# Mutational analysis of a nanobody designed against a PTS IIB subunit

The target was subunit IIB of a PTS sugar transporter from Priestia megaterium. The site comprised one face of a helix, the loop after it and the edge of the adjoining β-strand.

Target sequence: MIRIGLFNGGSMSDLMLLEKMGKYARENGVEAEIRGYAISEIENEVENIDVALLAPQLKFEMSSAQPLCIAKGVSMEVISAIDYRKMDGKKVLDDAIKLANTPTD

Starting nanobody (VHH, 120 residues): QVKLQQSGGGLVQPGGSLRLSCAASESISGIYEMGWYRQAPGNQRELVATINNGGITNYADSVKGRFTISRDNAKNTVYLQMNNLEPGDTAVYYCNLFWYRGPTEITTYWGQGTQVTVSS

All structures and binding outcomes described here were computed, and none was measured in an assay. Residues are numbered sequentially along each chain, without an antibody numbering scheme.

In the starting model, the binder's CDR3 ran along the target strand, with T104, I106 and T108 forming backbone hydrogen bonds to target G36, I34 and A32, respectively. Binder E33, Y37, N96, F98 and W110 surrounded R26 of the target helix. Each step mutated the template, meaning the best design up to that point, and all mutations lay in CDR3.

Step 1. F98M replaced a binder ring that lay against G22, K23 and R26 of the target helix. The variant ranked far worse than the starting template and could not be placed reliably on the target. A flexible methionine probably covered the flat patch at the glycine less well than a rigid ring.

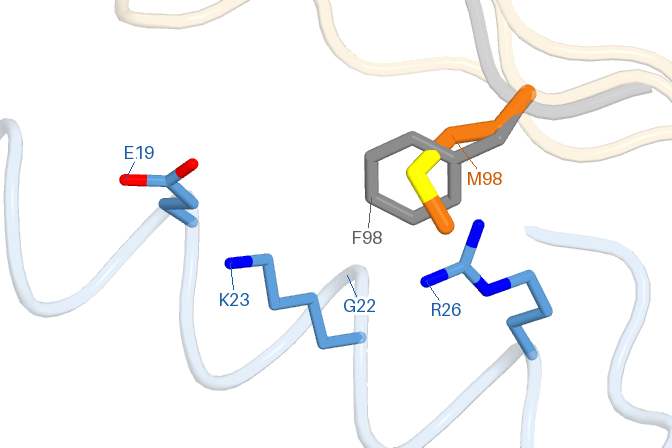
F98M overlaid on the template's pose near target E19, G22, K23 and R26, with the old side chain gray, the new one orange and target residues blue. Dashes in these pictures mark polar contacts in a single prediction; the discussion ignores those that don't recur across predictions.

Step 2. I106F changed a residue that touched target L18 and E19 while its backbone paired with I34. The result was a much poorer predicted binder, with no dependable binding orientation. The space between helix and strand may have been too tight for a phenyl ring.

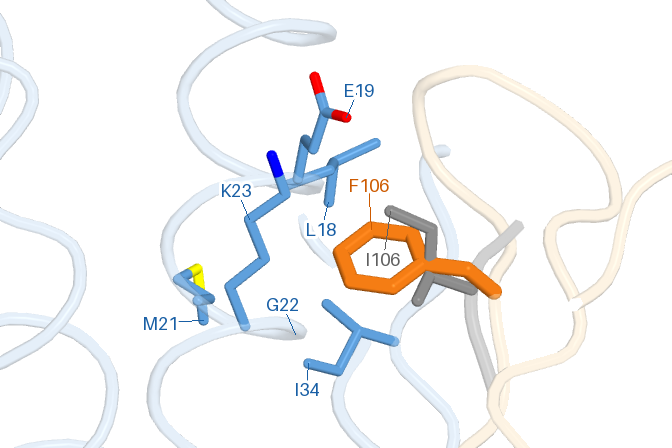
I106F overlaid on the template's pose, with target L18, E19, G22 and I34.

Step 3. F98S+T104W altered both the ring on target G22, K23 and R26 and the threonine paired with target G36. This design ranked far worse, and its position on the target was uncertain. Loss of F98 would be consistent with step 1, although the tryptophan's effect was not separated.

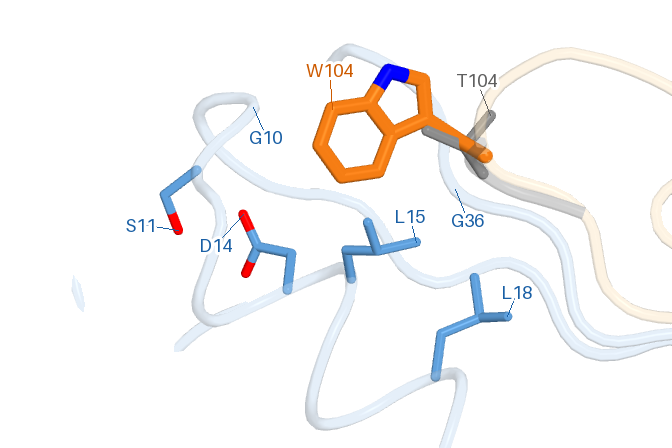
T104W beside target G10, D14, L15, L18 and G36.

Step 4. T104N exchanged the threonine that rested on target G36 for another small polar residue. The variant ranked better and became the template. N104 kept the same packing and backbone bond, while binder Y109 gained a hydrogen bond to target E33. That distant bond may have helped, since the local contacts did not explain the gain.

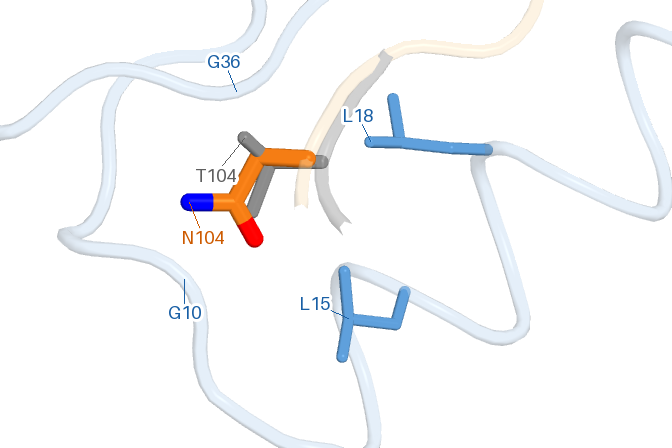
T104N with target G10, L15, L18 and G36.

Step 5. N104Y put an aromatic ring in place of the asparagine at target G36. The design ranked worse. Y104 kept the backbone bond and reached target L15, but binder Y109 lost its bond to target E33, and binder T108 lost contact with target G22. Those losses further along the strand may have outweighed the added packing.

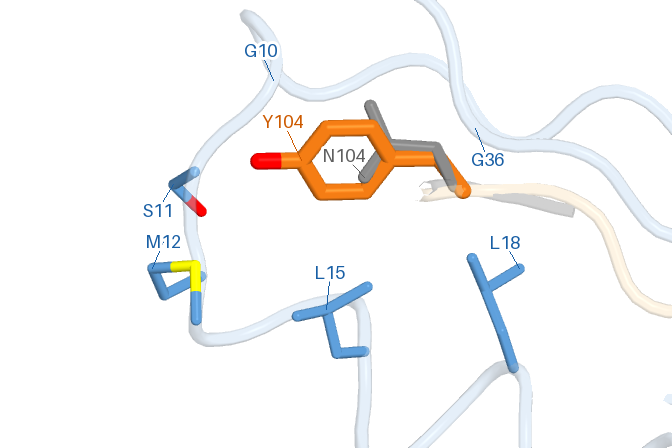
N104Y among target G10, M12, L15, L18 and G36.

Step 6. F98M, now in the N104 template, again removed the ring from target G22, K23 and R26. It ranked far worse and yielded no reliable complex. The gain from step 4 apparently did not relieve the dependence on phenylalanine.

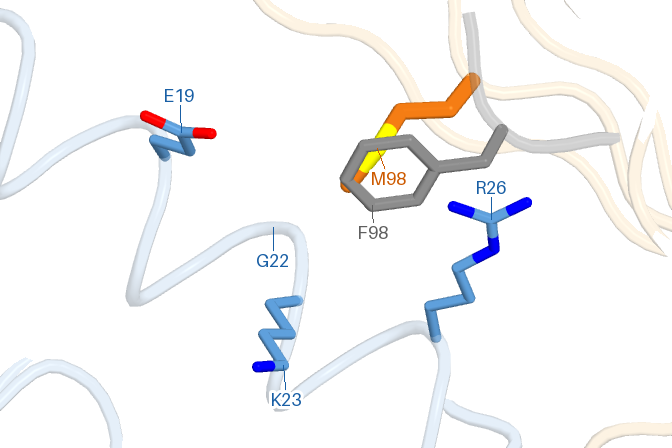
F98M facing target E19, G22, K23 and R26.

Step 7. I106L+T108I changed two side chains facing the helix. I106 had touched target L18 and E19, while T108 had touched target G22 and hydrogen-bonded to the backbone of V30 and A32. The pair gave a better predicted binder and was carried forward. Both positions kept their strand pairing. L106 retained target L18, though it and binder Y100 no longer packed against E19. I108 gave up the hydroxyl's bonds but lay against both G22 and R26 of the target. Nonpolar packing there plausibly helped, but this step did not separate the two mutations.

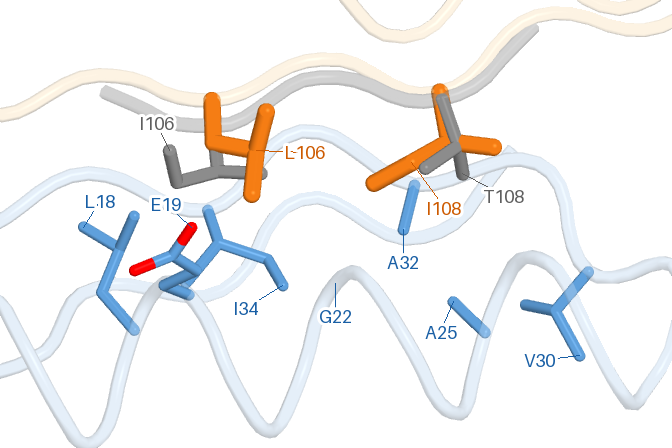
I106L+T108I with target L18, E19, G22, V30, A32 and I34.

Step 8. L106F enlarged the leucine that contacted target L18. The variant ranked far worse. F106 touched target L18 and E19 and kept its bond to I34. Binder Y100 also regained packing against target E19, and binder E105 formed a salt bridge with target R35. These additions did not account for the decline; as in step 2, the ring may have fitted poorly.

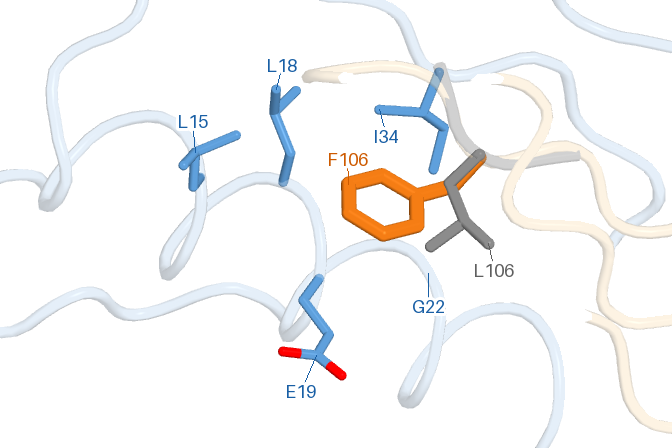
L106F near target L15, L18, E19, G22 and I34.

Step 9. N104H replaced the asparagine paired with target G36. The ranking was essentially unchanged, so the template kept N104. Histidine preserved the backbone bond and added contacts with target G10 and L15, suggesting that extra reach here was worth little.

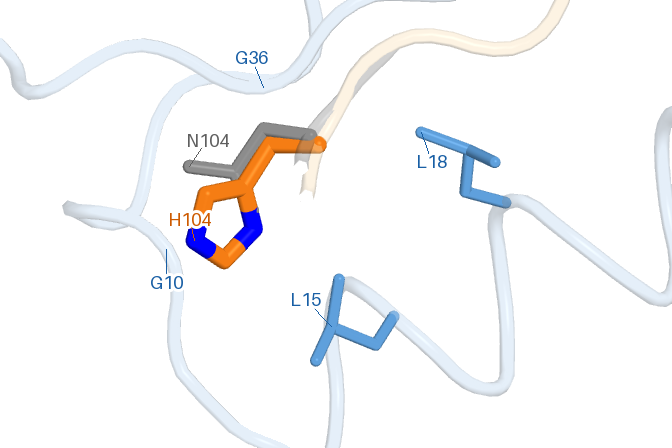
N104H alongside target G10, L15, L18 and G36.

Step 10. N96W+N104L substituted hydrophobic residues for the asparagines at target R26 and G36, respectively. A much poorer predicted binder resulted. L104 extended over target G10, D14, L15 and L18, and W96 still touched R26. However, framework Y37 lost its hydrogen bond to target R26 while gaining contact with E27, and framework R45 left target G29. The tryptophan may have disturbed the residues around the arginine, though neither mutation was tested alone.

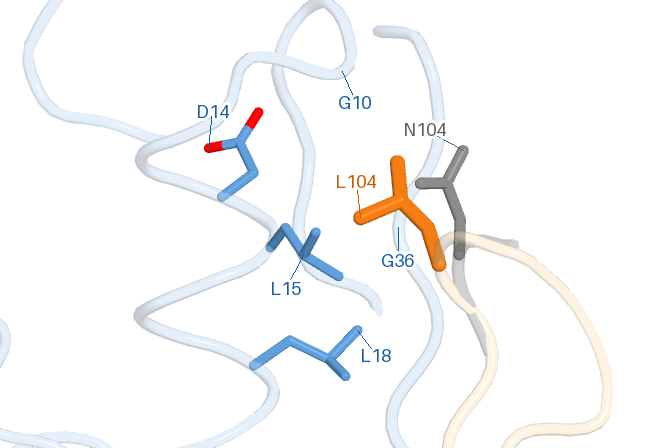
N104L with target G10, D14, L15, L18 and G36.

Step 11. T107H changed a threonine that lay against E33 on the target strand. It ranked better, and the template acquired H107. The histidine kept that contact, binder Y109 now packed against target E33 too, and binder E105 was no longer close to this like charge. Reduced repulsion and closer packing were plausible reasons.

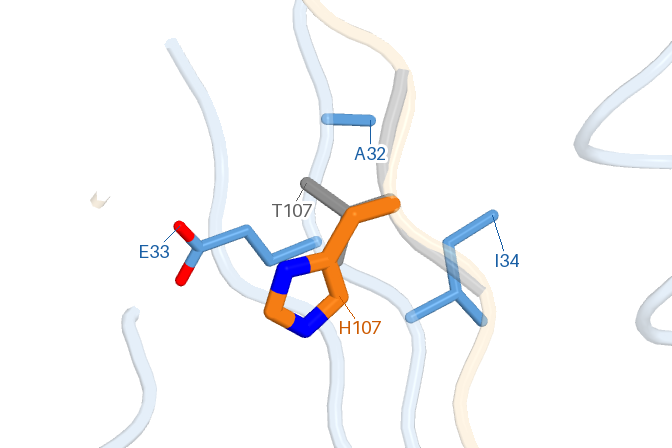
T107H opposite target A32, E33 and I34.

Step 12. H107V+I108V placed valines at the position touching target E33 and the one touching target G22 and R26. The design ranked about level with the template and was not adopted. Both valines retained those contacts, and binder L106 reached target E19. Binder R101 formed a salt bridge with target E33, but binder E105 again approached that glutamate, so the electrostatic changes may have offset each other.

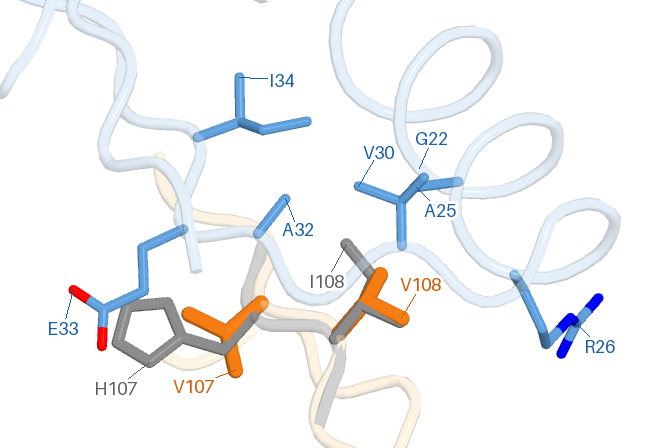
H107V+I108V with target G22, R26, A32, E33 and I34.

Step 13. E105D+L106F shortened the acidic residue on target R35 and enlarged the leucine on target L18. The combination ranked far worse. D105 still met R35 and F106 touched L18 and E19, while binder Y100 lost its hydrogen bond to target E19. Steps 2 and 8 made phenylalanine the likelier cause, leaving the effect of aspartate unresolved.

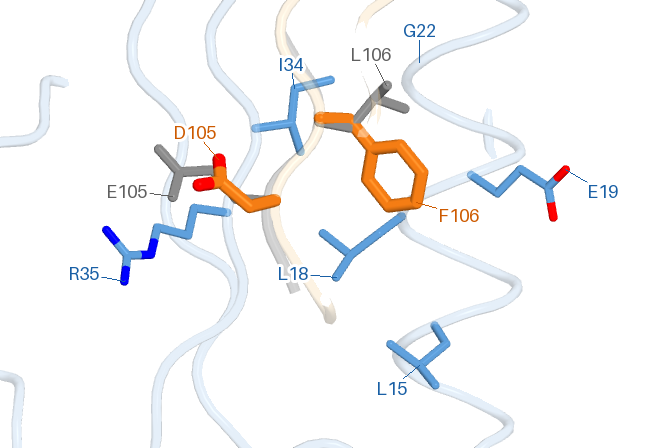
E105D+L106F beside target L18, E19, I34 and R35.

Step 14. I108T restored the original threonine where isoleucine had contacted target G22 and R26. The reversion was a poorer predicted binder. T108 kept R26 and the backbone bond to A32 but lost G22. Binder L106 picked up target E19 and G22, and binder R45 lost target G29. This single mutation supported a contribution from I108 in step 7, probably through nonpolar packing against the helix.

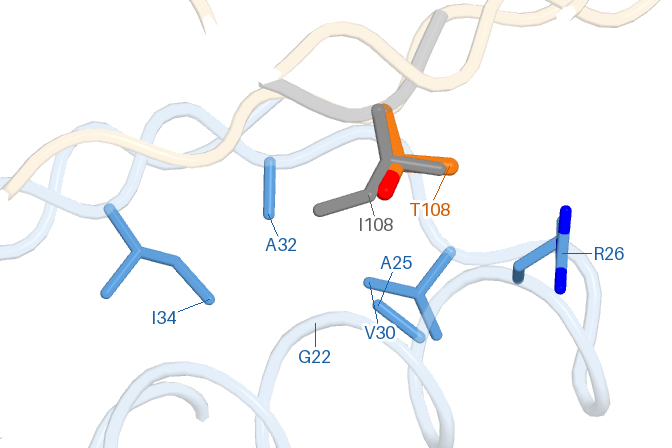
I108T near target G22, A25, R26, V30 and A32.

Step 15. N96L+L106A replaced the asparagine on target R26 and trimmed the leucine on target L18. The variant ranked worse. Both positions kept their partners and binder I108 reached target A25, but binder Y37 and Y100 lost their hydrogen bonds to target R26 and E19, respectively. Those losses, or underfilling by alanine, could have been responsible.

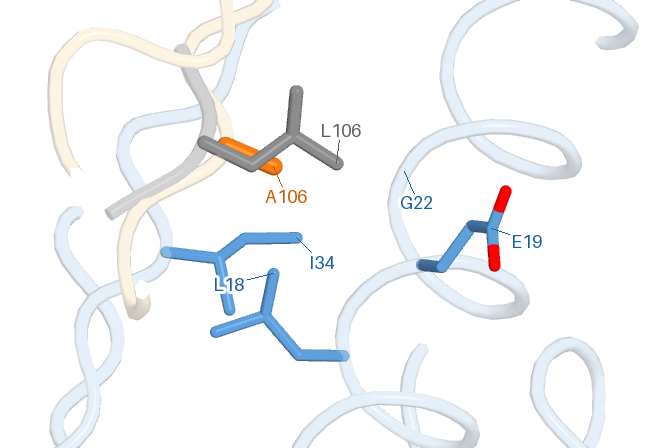
L106A with target L18, E19, G22 and I34.

Step 16. E105P+H107Y altered the residues lying against target R35 and E33. This was a far poorer predicted binder, for which no trustworthy arrangement emerged. Proline restricts the backbone and lacks an amide hydrogen, so it may have distorted the paired strand, although the tyrosine could also have contributed.

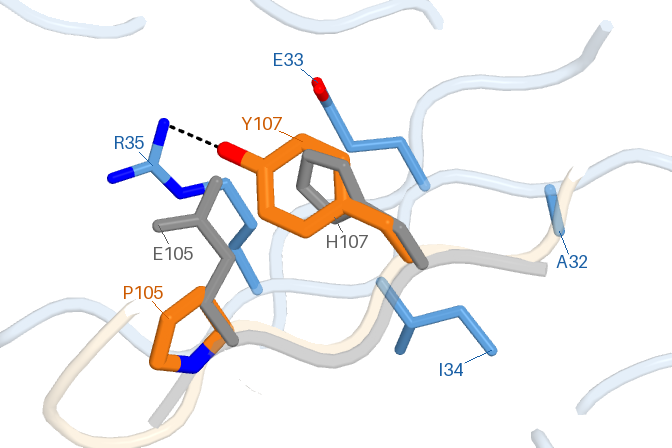
E105P+H107Y along target A32, E33, I34 and R35.

Step 17. N96K introduced a positive charge where asparagine had touched target R26. The design ranked far worse and had no well-defined placement. Repulsion from the arginine was a likely factor, perhaps along with crowding, since every variant with a larger residue at 96 had ranked lower.

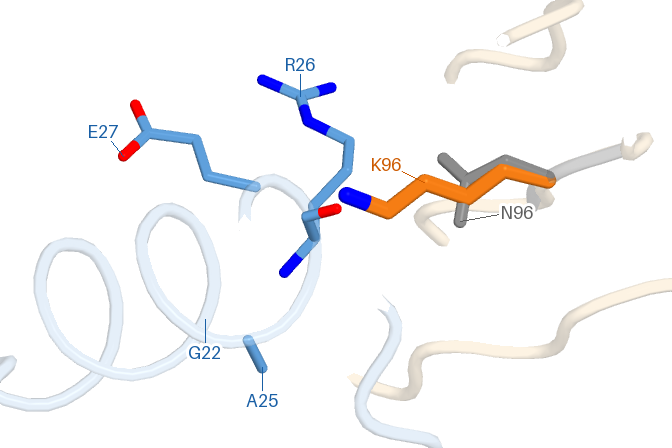
N96K overlaid on the template's pose, with target G22, A25, R26 and E27.

The best design overall was the template from step 11, carrying T104N+I106L+T107H+T108I. It ranked far better than the starting nanobody, and its interface was predicted with confidence.

Final sequence: QVKLQQSGGGLVQPGGSLRLSCAASESISGIYEMGWYRQAPGNQRELVATINNGGITNYADSVKGRFTISRDNAKNTVYLQMNNLEPGDTAVYYCNLFWYRGPNELHIYWGQGTQVTVSS

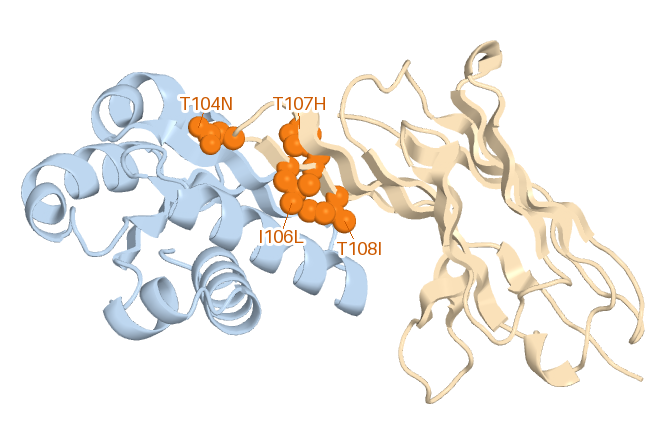
The final complex, with the target pale blue, the binder pale orange and side chains that differ from the start shown as orange spheres.

The predictions favored a binder that paired its CDR3 backbone at 104, 106 and 108 with target G36, I34 and A32 while enclosing target R26. Around that arginine, the best design retained the aromatic F98 and the small, neutral N96, together with a salt bridge from binder E33, a hydrogen bond from Y37 and packing from W110. The last three positions were never varied.

Facing the helix, the models favored a medium aliphatic residue such as leucine at binder position 106 and isoleucine at 108, where valine was tolerated alongside V107. Asparagine or histidine suited 104, and histidine at 107 was preferred to threonine opposite target E33. The predictions argued against replacing F98 or introducing phenylalanine at 106, tyrosine at 104 or lysine at 96. On the weaker evidence of paired mutations, they also disfavored bulky hydrophobic residues at 96, proline at 105 and alanine at 106. Additional contacts alone did not reliably make a better predicted binder.